# Shaping a minibinder for a ribosomal subunit interface protein

A lone methionine lies among the histidines and charged side chains of a β-sheet face on the target, the ribosomal subunit interface protein from Steroidobacteraceae. That face, with adjoining loop residues and an arginine from a helix, forms the site for a helical minibinder of 91 residues.

Target sequence: MQVQVNHDNRVRLAEDTAERLSKTVEDYLAKFAERITRVEMHLGDLNGGKGGPDKRCMLEARMSNLQPIAVTHHAETVQLAIDGALERLDHAISHAIGKRETH

Starting binder sequence: MSVAEQLLALLRDLKNLFYAGKIGGPEADRVVARIRSFAGRDELSDELRQKIRNVVAAMDAWKADPSDDNESELARAVTDARYLAEQEAAQ

Backbone model:
Amino acid sequence: MQVQVNHDNRVRLAEDTAERLSKTVEDYLAKFAERITRVEMHLGDLNGGKGGPDKRCMLEARMSNLQPIAVTHHAETVQLAIDGALERLDHAISHAIGKRETH
Amino acid sequence: MSVAEQLLALLRDLKNLFYAGKIGGPEADRVVARIRSFAGRDELSDELRQKIRNVVAAMDAWKADPSDDNESELARAVTDARYLAEQEAAQ
């Protein structure tokens, strides 16, 4: 699978972080490698006026035999936002595969 | 531009507003209103028109309750519509 990492100006990433994040995504989603053709990750730092978690990760997975799937997750840190979004994406892909296989 | 290309441009605008964290503002409201107007366009497939209605419904649900679940459903609806519009614009 291809992994593309995007971030807004308010999220600073170290030089090697995009490669590390790409590998994290590939490793986390390895069980779906035959279904996923591309994953896009969009990282943001929101202007949350209410306090609380203000980092956001949006993941979009393009699939070979399924409709694309997108999820978002907010957290206090970029890494927590990524971890939560990966968990949501895993659950959504698993649900979509299970639904298609029973019908 | 074809109708599908016009719709795709609006859906890309909405994705960019989403990415920028501006989905709750008046610019997003104007973009969604324009997207909604495409639900009646016979140039678009029935499936794509349904995806447009899904975007509008998911936006309404998110505005009523801006939870992570509703935000994820809005993102999915926009992604579904954008990818199908890409296919129809390419035909």
């Amino acid at each position: 699978m291809q992994v593309q990492v995007n971030h807004d100006n308010r999220v600073r990433l170290a030089e090697d972080t995009a490669e590390r994040l790409s590998k994290t995504v590939e490793d986390y989603l390895a069980k779906f490698a035959e279904r996923i053709t591309r994953v896009e990750m969009h990282l943001g730092d929101l202007n949350g006026g209410k306090g609380g978690p203000d980092k956001r990760c949006m993941l979009e997975a393009r699939m070979s035999n399924l409709q694309p799937i997108a999820v978002t997750h907010h957290a206090e840190t970029v890494q927590l936002a990524i971890d939560g979004a990966l968990e949501r994406l895993d659950h959504a892909i698993s649900h979509a595969i299970g639904k298609r296989e029973t019908h | 531009m074809s109708v599908a290309e016009q719709l795709l441009a609006l859906l890309r605008d909405l994705k960019n507003l989403f990415y920028a964290g501006k989905i709750g503002g008046p610019e997003a409201d104007r973009v969604v209103a324009r997207i909604r107007s495409f639900a009646g366009r016979d140039e678009l497939s029935d499936e794509l028109r349904q995806k447009i209605r899904n975007v509008v419904a998911a936006m309404d649900a998110w505005k009523a309750d801006p939870s992570d679940d509703n935000e994820s459903e809005l993102a999915r609806a926009v992604t579904d519509a954008r990818y199908l519009a890409e296919q129809e614009a390419a035909q």

All structures and binding outcomes here come from computation, and none has been measured experimentally. Each round makes one substitution in the template, the best design so far, and compares the variant with it.

## 1. What does p.Phe18Met do in helix 1?

Predicted binding is about the same, so the template stays. Binder residue 18 hydrogen-bonds to target Arg56 through its backbone, which methionine can do as readily as phenylalanine. Elsewhere, binder Glu71 loses its hydrogen bond to target His74 at no evident cost.

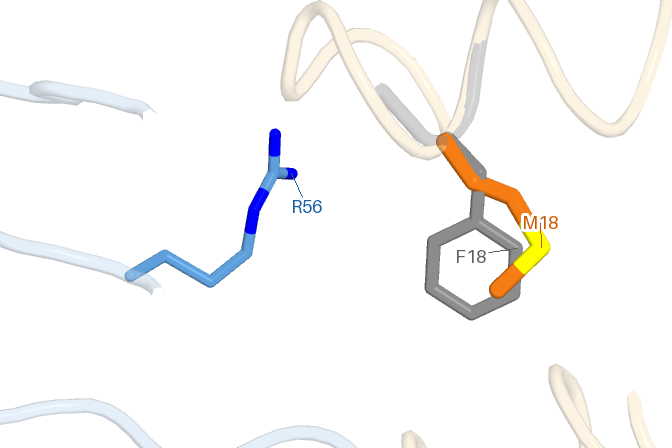
The p.Phe18Met substitution beside target Arg56, with the old side chain in gray, the new in orange and the target residue in blue. Each close-up shows one of several predicted models, with close polar atoms joined by dashes; the text goes by what most predictions agree on, which may be fewer bonds.

## 2. How does p.Ser72Ile fare in helix 4?

It is expected to hurt, and serine is kept. Binder Ser72 hydrogen-bonds to the backbone of target Thr72, whereas isoleucine is bulkier and has no hydroxyl. That may prevent a close approach to the strand, but the variant cannot be placed reliably on the target, so its contacts are unknown.

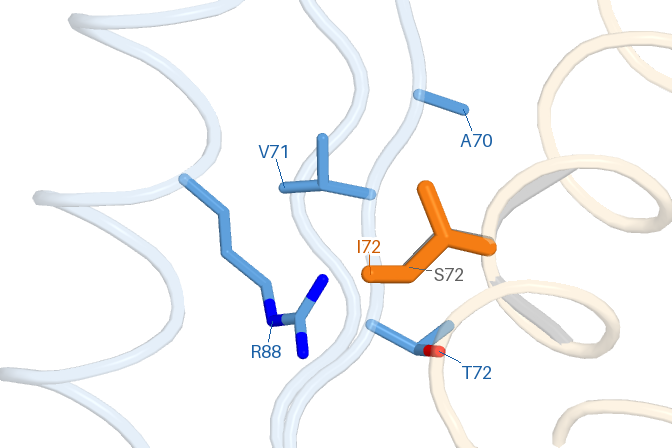
The p.Ser72Ile variant laid onto the template's pose, with target Ala70, Val71, Thr72 and Arg88.

## 3. What follows from p.Tyr83Arg?

The variant is a poorer predicted binder and is set aside. In helix 4, binder Tyr83 hydrogen-bonds to target Glu60 and Arg62 and rests against target Arg62 and Pro68. Arginine removes the ring and could bring a repelling charge close to target Arg62, although its modelled placement is too uncertain to confirm this.

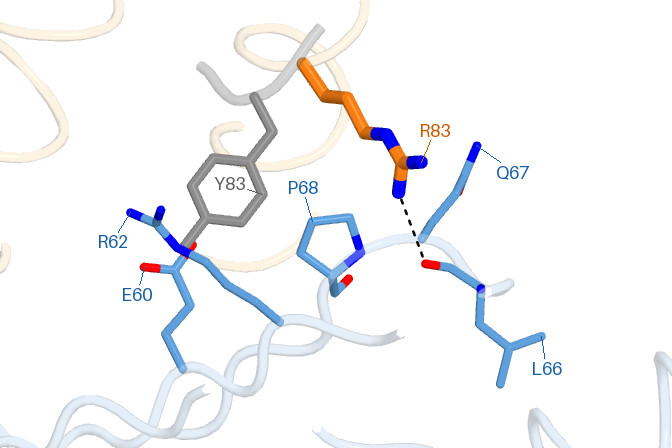
Position 83 in p.Tyr83Arg, with target Glu60, Arg62 and Pro68.

## 4. Does p.Lys15Arg make a difference?

Hardly any is predicted, and lysine remains. Binder Lys15, in helix 1, forms a salt bridge with target Glu40, while arginine finds no lasting partner. The bridge therefore seems to contribute little.

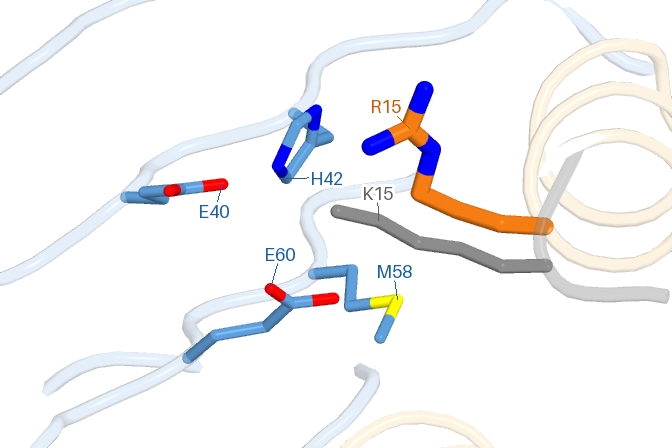
The p.Lys15Arg substitution near target Glu40, His42, Met58 and Glu60.

## 5. What is the effect of p.Arg76Thr?

It is predicted to boost binding greatly, and the variant becomes the template. Binder Arg76, in helix 4, only grazes target Ile69, Ala70 and Ala92, whereas threonine hydrogen-bonds to the backbone of target Ala70. A short polar side chain probably lets the helix settle against this strand.

Consistent with that, binder Ala75 now rests on target Ala70. Binder Tyr19 also gains a hydrogen bond to target Glu60, while those from binder Glu71 to target His74 and from binder Thr79 to target Glu60 disappear.

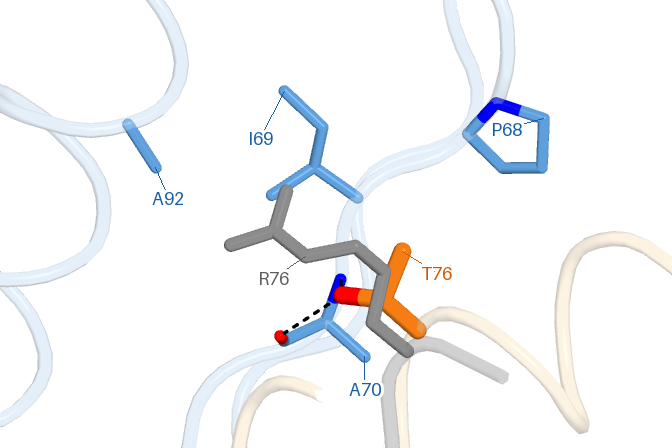
Target Pro68, Ile69, Ala70 and Ala92 around p.Arg76Thr.

## 6. How does the template respond to p.Glu71Gln?

Predicted binding falls sharply, so glutamate stays. Binder Glu71, in helix 4, forms a salt bridge with target Arg56 and lies against target Thr72. Glutamine loses the bridge and merely brushes that threonine, and binder Tyr19 loses its hydrogen bond to target Glu60. Because glutamine is similar in size but neutral, the missing charge is the likely cause.

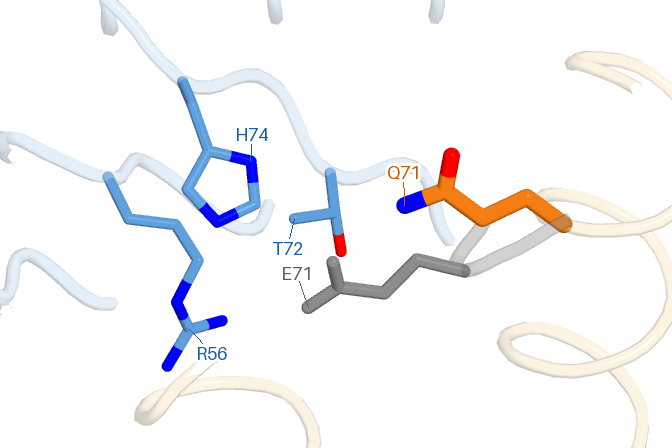
The p.Glu71Gln substitution with target Arg56, Thr72 and His74.

## 7. What about p.Glu71Asp?

This variant is a far poorer predicted binder and is dropped. Aspartate touches and hydrogen-bonds to target Thr72 but makes no bridge to target Arg56. Hydrogen bonds from binder Tyr19 to target Glu60 and from binder Asp68 to the backbone of target His74 also go, though Asp68 gains contact with target Arg88. Aspartate keeps the charge on a side chain one carbon shorter, so reach appears to matter too.

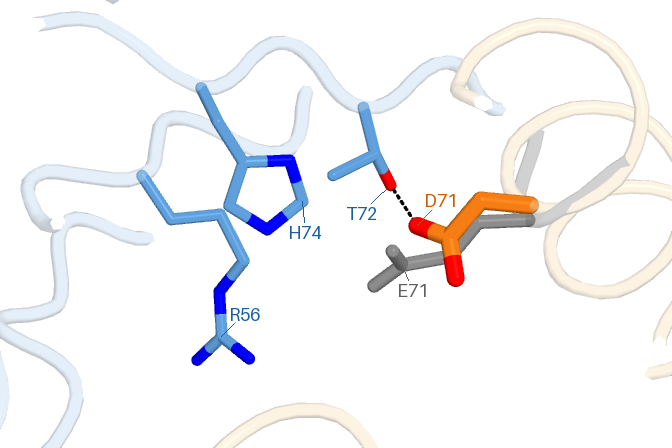
Target Arg56, Thr72 and His74 beside p.Glu71Asp.

## 8. Does p.Tyr19Lys alter the prediction?

Expected binding is roughly level, and the template is unchanged. In helix 1, binder Tyr19 hydrogen-bonds to target His42 and Glu60, lies against target His42 and Met58, and bonds through its backbone to target Arg56. Lysine keeps only the packing against the histidine, and binder Glu86 loses its salt bridge to target Arg62. The contacts do not explain why these losses cost so little.

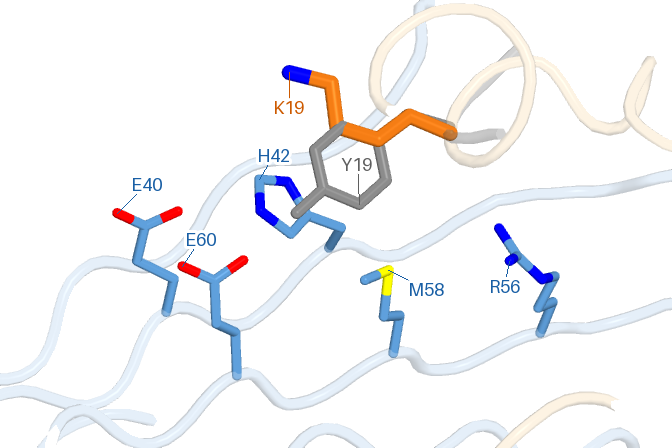
Position 19 in p.Tyr19Lys, with target His42, Arg56, Met58 and Glu60.

## 9. What comes of p.Thr79Val?

The substitution is expected neither to help nor to hurt, and is not kept. Binder Thr79, in helix 4, touches target Glu60 and Pro68, while the similarly shaped valine touches only the proline. The hydroxyl seems dispensable here.

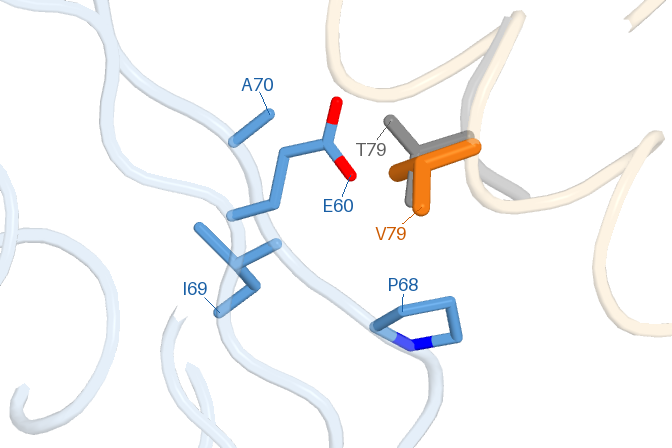
The p.Thr79Val substitution among target Glu60, Pro68, Ile69 and Ala70.

## 10. How does p.Glu86Trp compare?

It is predicted to diminish binding, so glutamate is retained. Binder Glu86, near the end of helix 4, pairs with target Arg62. Tryptophan makes no stable contact, although binder Thr79 regains its hydrogen bond to target Glu60. The same bridge vanishes harmlessly in round 8, so the penalty may instead reflect removing the negative charge altogether or adding a large, unpartnered ring.

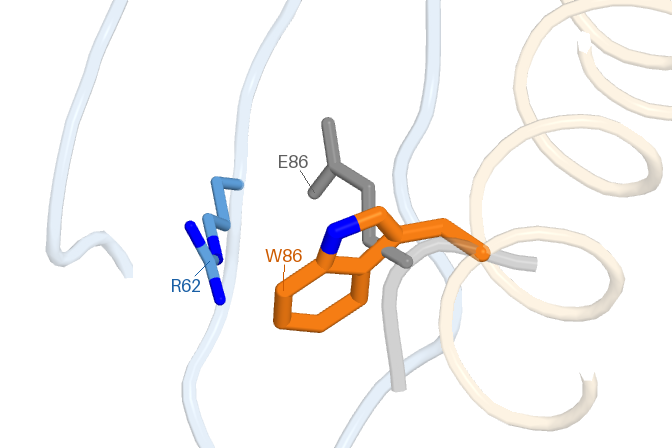
Target Arg62 next to p.Glu86Trp.

## 11. What does p.Arg82Ser change?

Modelled binding scarcely moves, and arginine stays. Binder Arg82, in helix 4, forms a salt bridge with target Glu60, whereas serine has no consistent partner. The bridge from binder Lys15 to target Glu40 and the contact of binder Ala75 with target Ala70 also lapse, suggesting that none of these is essential.

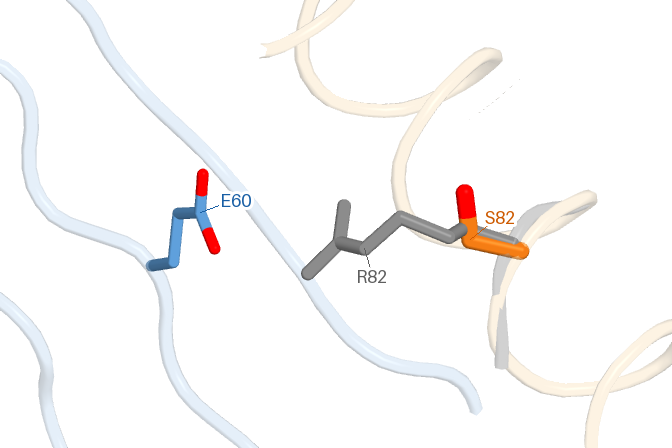
The p.Arg82Ser substitution with target Glu60.

## 12. Where does p.Asp68Glu lead?

The variant is a comparable predicted binder and is not adopted. Binder Asp68, early in helix 4, hydrogen-bonds to target His73 and His74. The longer glutamate keeps much of this and adds a salt bridge to target Arg88. Binder Glu71 also gains hydrogen bonds to target Thr72 and His74, while binder Ala75 leaves target Ala70. Added contacts need not mean better predicted binding.

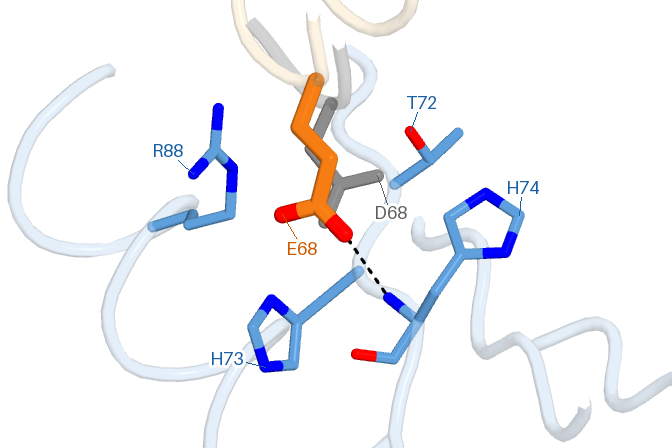
Target Thr72, His73, His74 and Arg88 around p.Asp68Glu.

## 13. What happens with p.Glu71Met?

It is expected to hurt badly, and the template stands. Methionine still lies against target Thr72 but cannot form a salt bridge with target Arg56. Binder Tyr19 loses its bond to target Glu60 and binder Ala75 its contact with target Ala70. New hydrogen bonds from binder Thr79 to target Glu60 and binder Tyr83 to target Arg62 do not compensate. Together with rounds 6 and 7, this suggests that position 71 needs both length and negative charge.

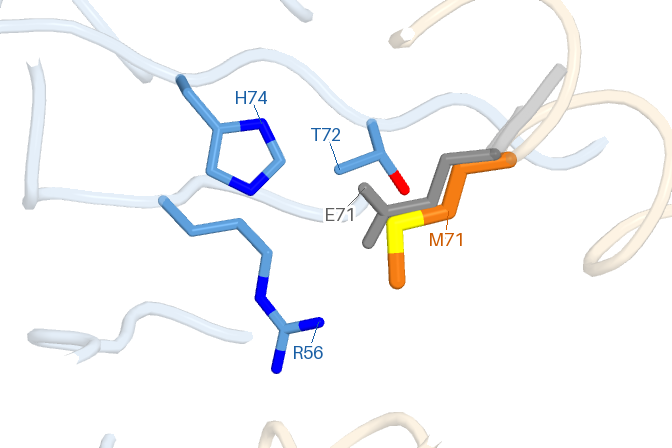
Position 71 in p.Glu71Met, with target Arg56, Thr72 and His74.

## 14. How does p.Asp80Gln fare?

This variant is a better predicted binder and becomes the template. Binder Asp80, in helix 4, simply touches target Pro68. Glutamine lies against target Gln67 as well and hydrogen-bonds to the proline's backbone. Its longer reach and its amide, which can donate a hydrogen bond, probably suit this loop.

Binder Lys51, in helix 3, also gains a hydrogen bond to target Gln67. The links from binder Tyr19 to target Glu60 and from binder Glu86 to target Arg62 are lost.

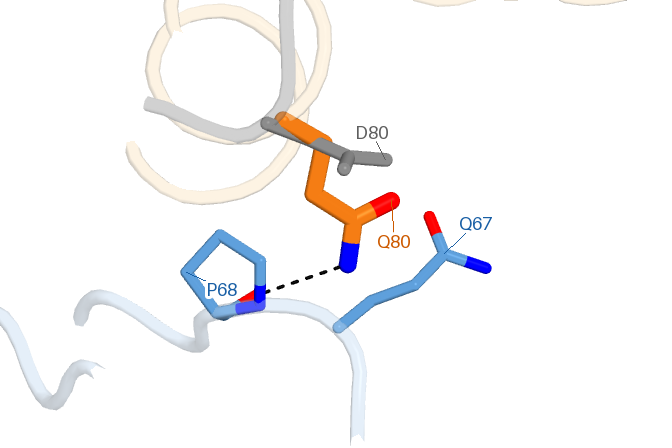
The p.Asp80Gln substitution beside target Gln67 and Pro68.

## 15. What does p.Phe18Met do on this template?

Here it is predicted to boost binding, and it is carried forward. Both versions of binder residue 18 bond through the backbone to target Arg56 and rest against target Met58, so the contacts do not explain the gain. The contact with target Met58 is absent in round 1, where the same substitution is neutral. Perhaps a flexible methionine helps only once that surface is within reach.

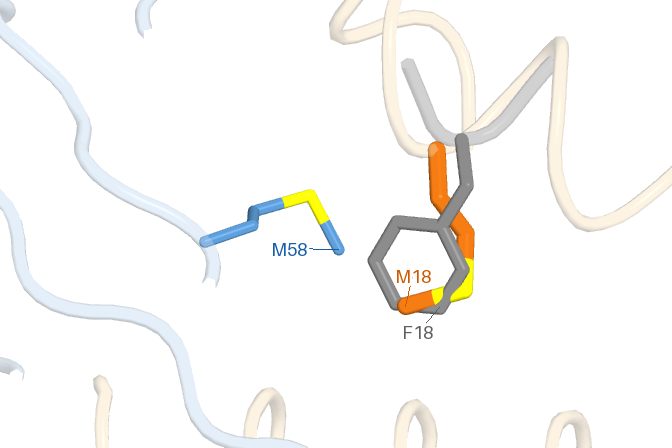
Target Met58 next to p.Phe18Met.

## 16. What follows from p.Gln80Phe?

A large loss of binding is predicted, so glutamine stays. Phenylalanine still covers target Gln67 and Pro68 but cannot hydrogen-bond to the loop's backbone. Bonds from binder Lys51 to target Gln67 and binder Thr79 to target Glu60 also go, though binder Tyr19 gains one to target His42 and binder Ala75 meets target Met58. With both aspartate and phenylalanine behind glutamine, this position appears to favor a hydrogen-bond donor.

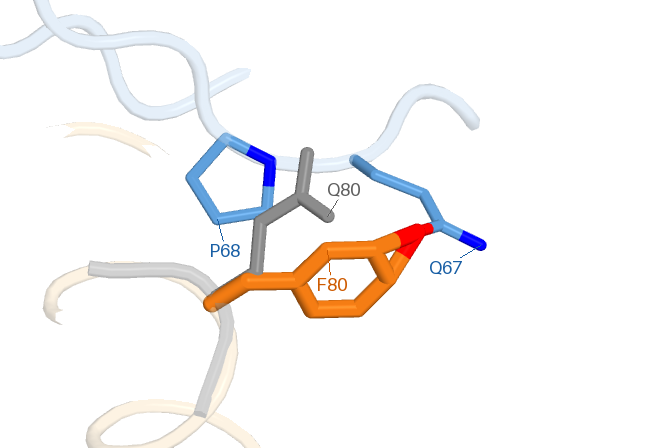
Position 80 in p.Gln80Phe, with target Gln67 and Pro68.

## 17. What is the effect of p.Thr79Trp?

Predicted binding holds about steady, and threonine is kept. In this template, binder Thr79 hydrogen-bonds to target Glu60 and touches both it and target Pro68. Tryptophan spreads across target Glu60 to Arg62 and Pro68 to Ala70, bonding instead to the backbone of target Ala61. Binder Tyr19 and Ala75 gain contacts too. The position evidently has room for bulk, but the contacts leave the lack of benefit unexplained.

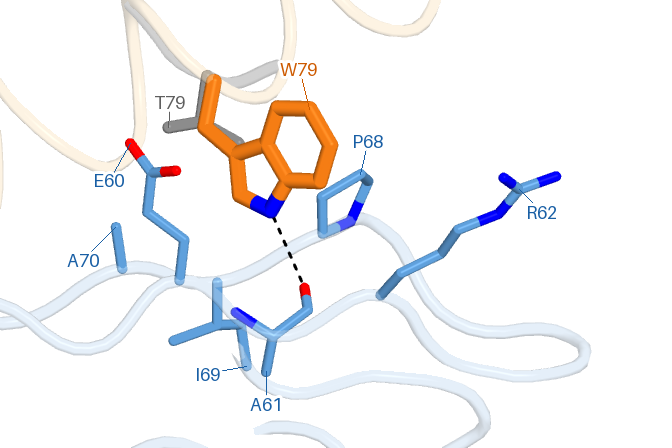
The p.Thr79Trp substitution among target Glu60, Ala61, Arg62, Pro68, Ile69 and Ala70.

## 18. How does p.Asp69Glu compare?

Little change in binding is expected, and aspartate remains. Binder Asp69, in helix 4, forms a salt bridge with target Arg88, which glutamate only skims. Binder Tyr19 gains a hydrogen bond to target His42, and binder Asp68 settles against target His74. Either these offset the loss or the bridge matters little.

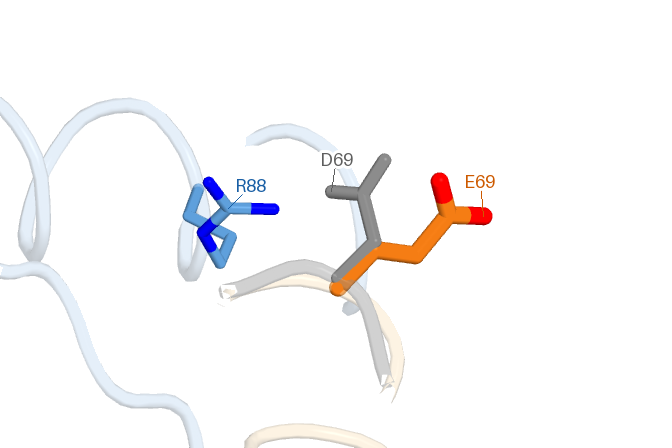
Target Arg88 beside p.Asp69Glu.

## What the predictions favor

The best design of the series carries p.Phe18Met/p.Arg76Thr/p.Asp80Gln. It is a far better predicted binder than the start, and its interface is modelled with confidence.

Final binder sequence: MSVAEQLLALLRDLKNLMYAGKIGGPEADRVVARIRSFAGRDELSDELRQKIRNVVAAMDAWKADPSDDNESELATAVTQARYLAEQEAAQ

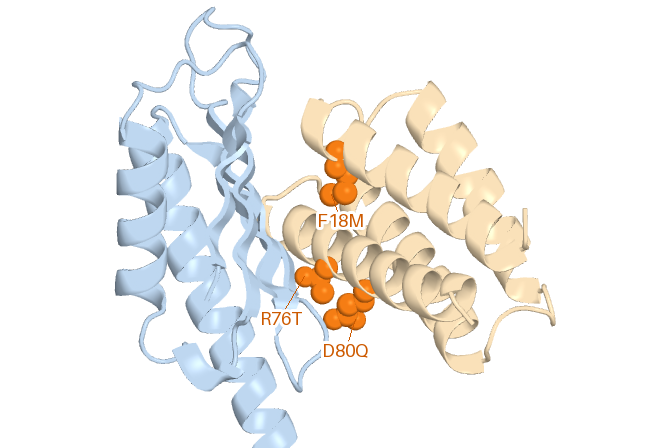
The whole final complex, with the target in pale blue, the binder in pale orange and the side chains that differ from the start as orange spheres.

Above all, the predictions favor polar side chains on helix 4 that are sized to meet the target's backbone: binder Ser72 at target Thr72, binder Thr76 at target Ala70 and binder Gln80 at target Pro68. They strongly prefer glutamate at binder position 71, plausibly for its reach toward target Arg56, although that salt bridge is absent from the final model. They also favor binder Tyr83 against target Glu60, Arg62 and Pro68, and, with Thr76 and Gln80 in place, binder Met18 against target Met58.

Binder positions 15, 19, 68, 69, 79 and 82 tolerate the alternatives tried, with no clear predicted gain. The choices to avoid in the binder are a neutral or shorter side chain at 71, isoleucine at 72, arginine at 76 or 83, and an aromatic ring at 80 or 86.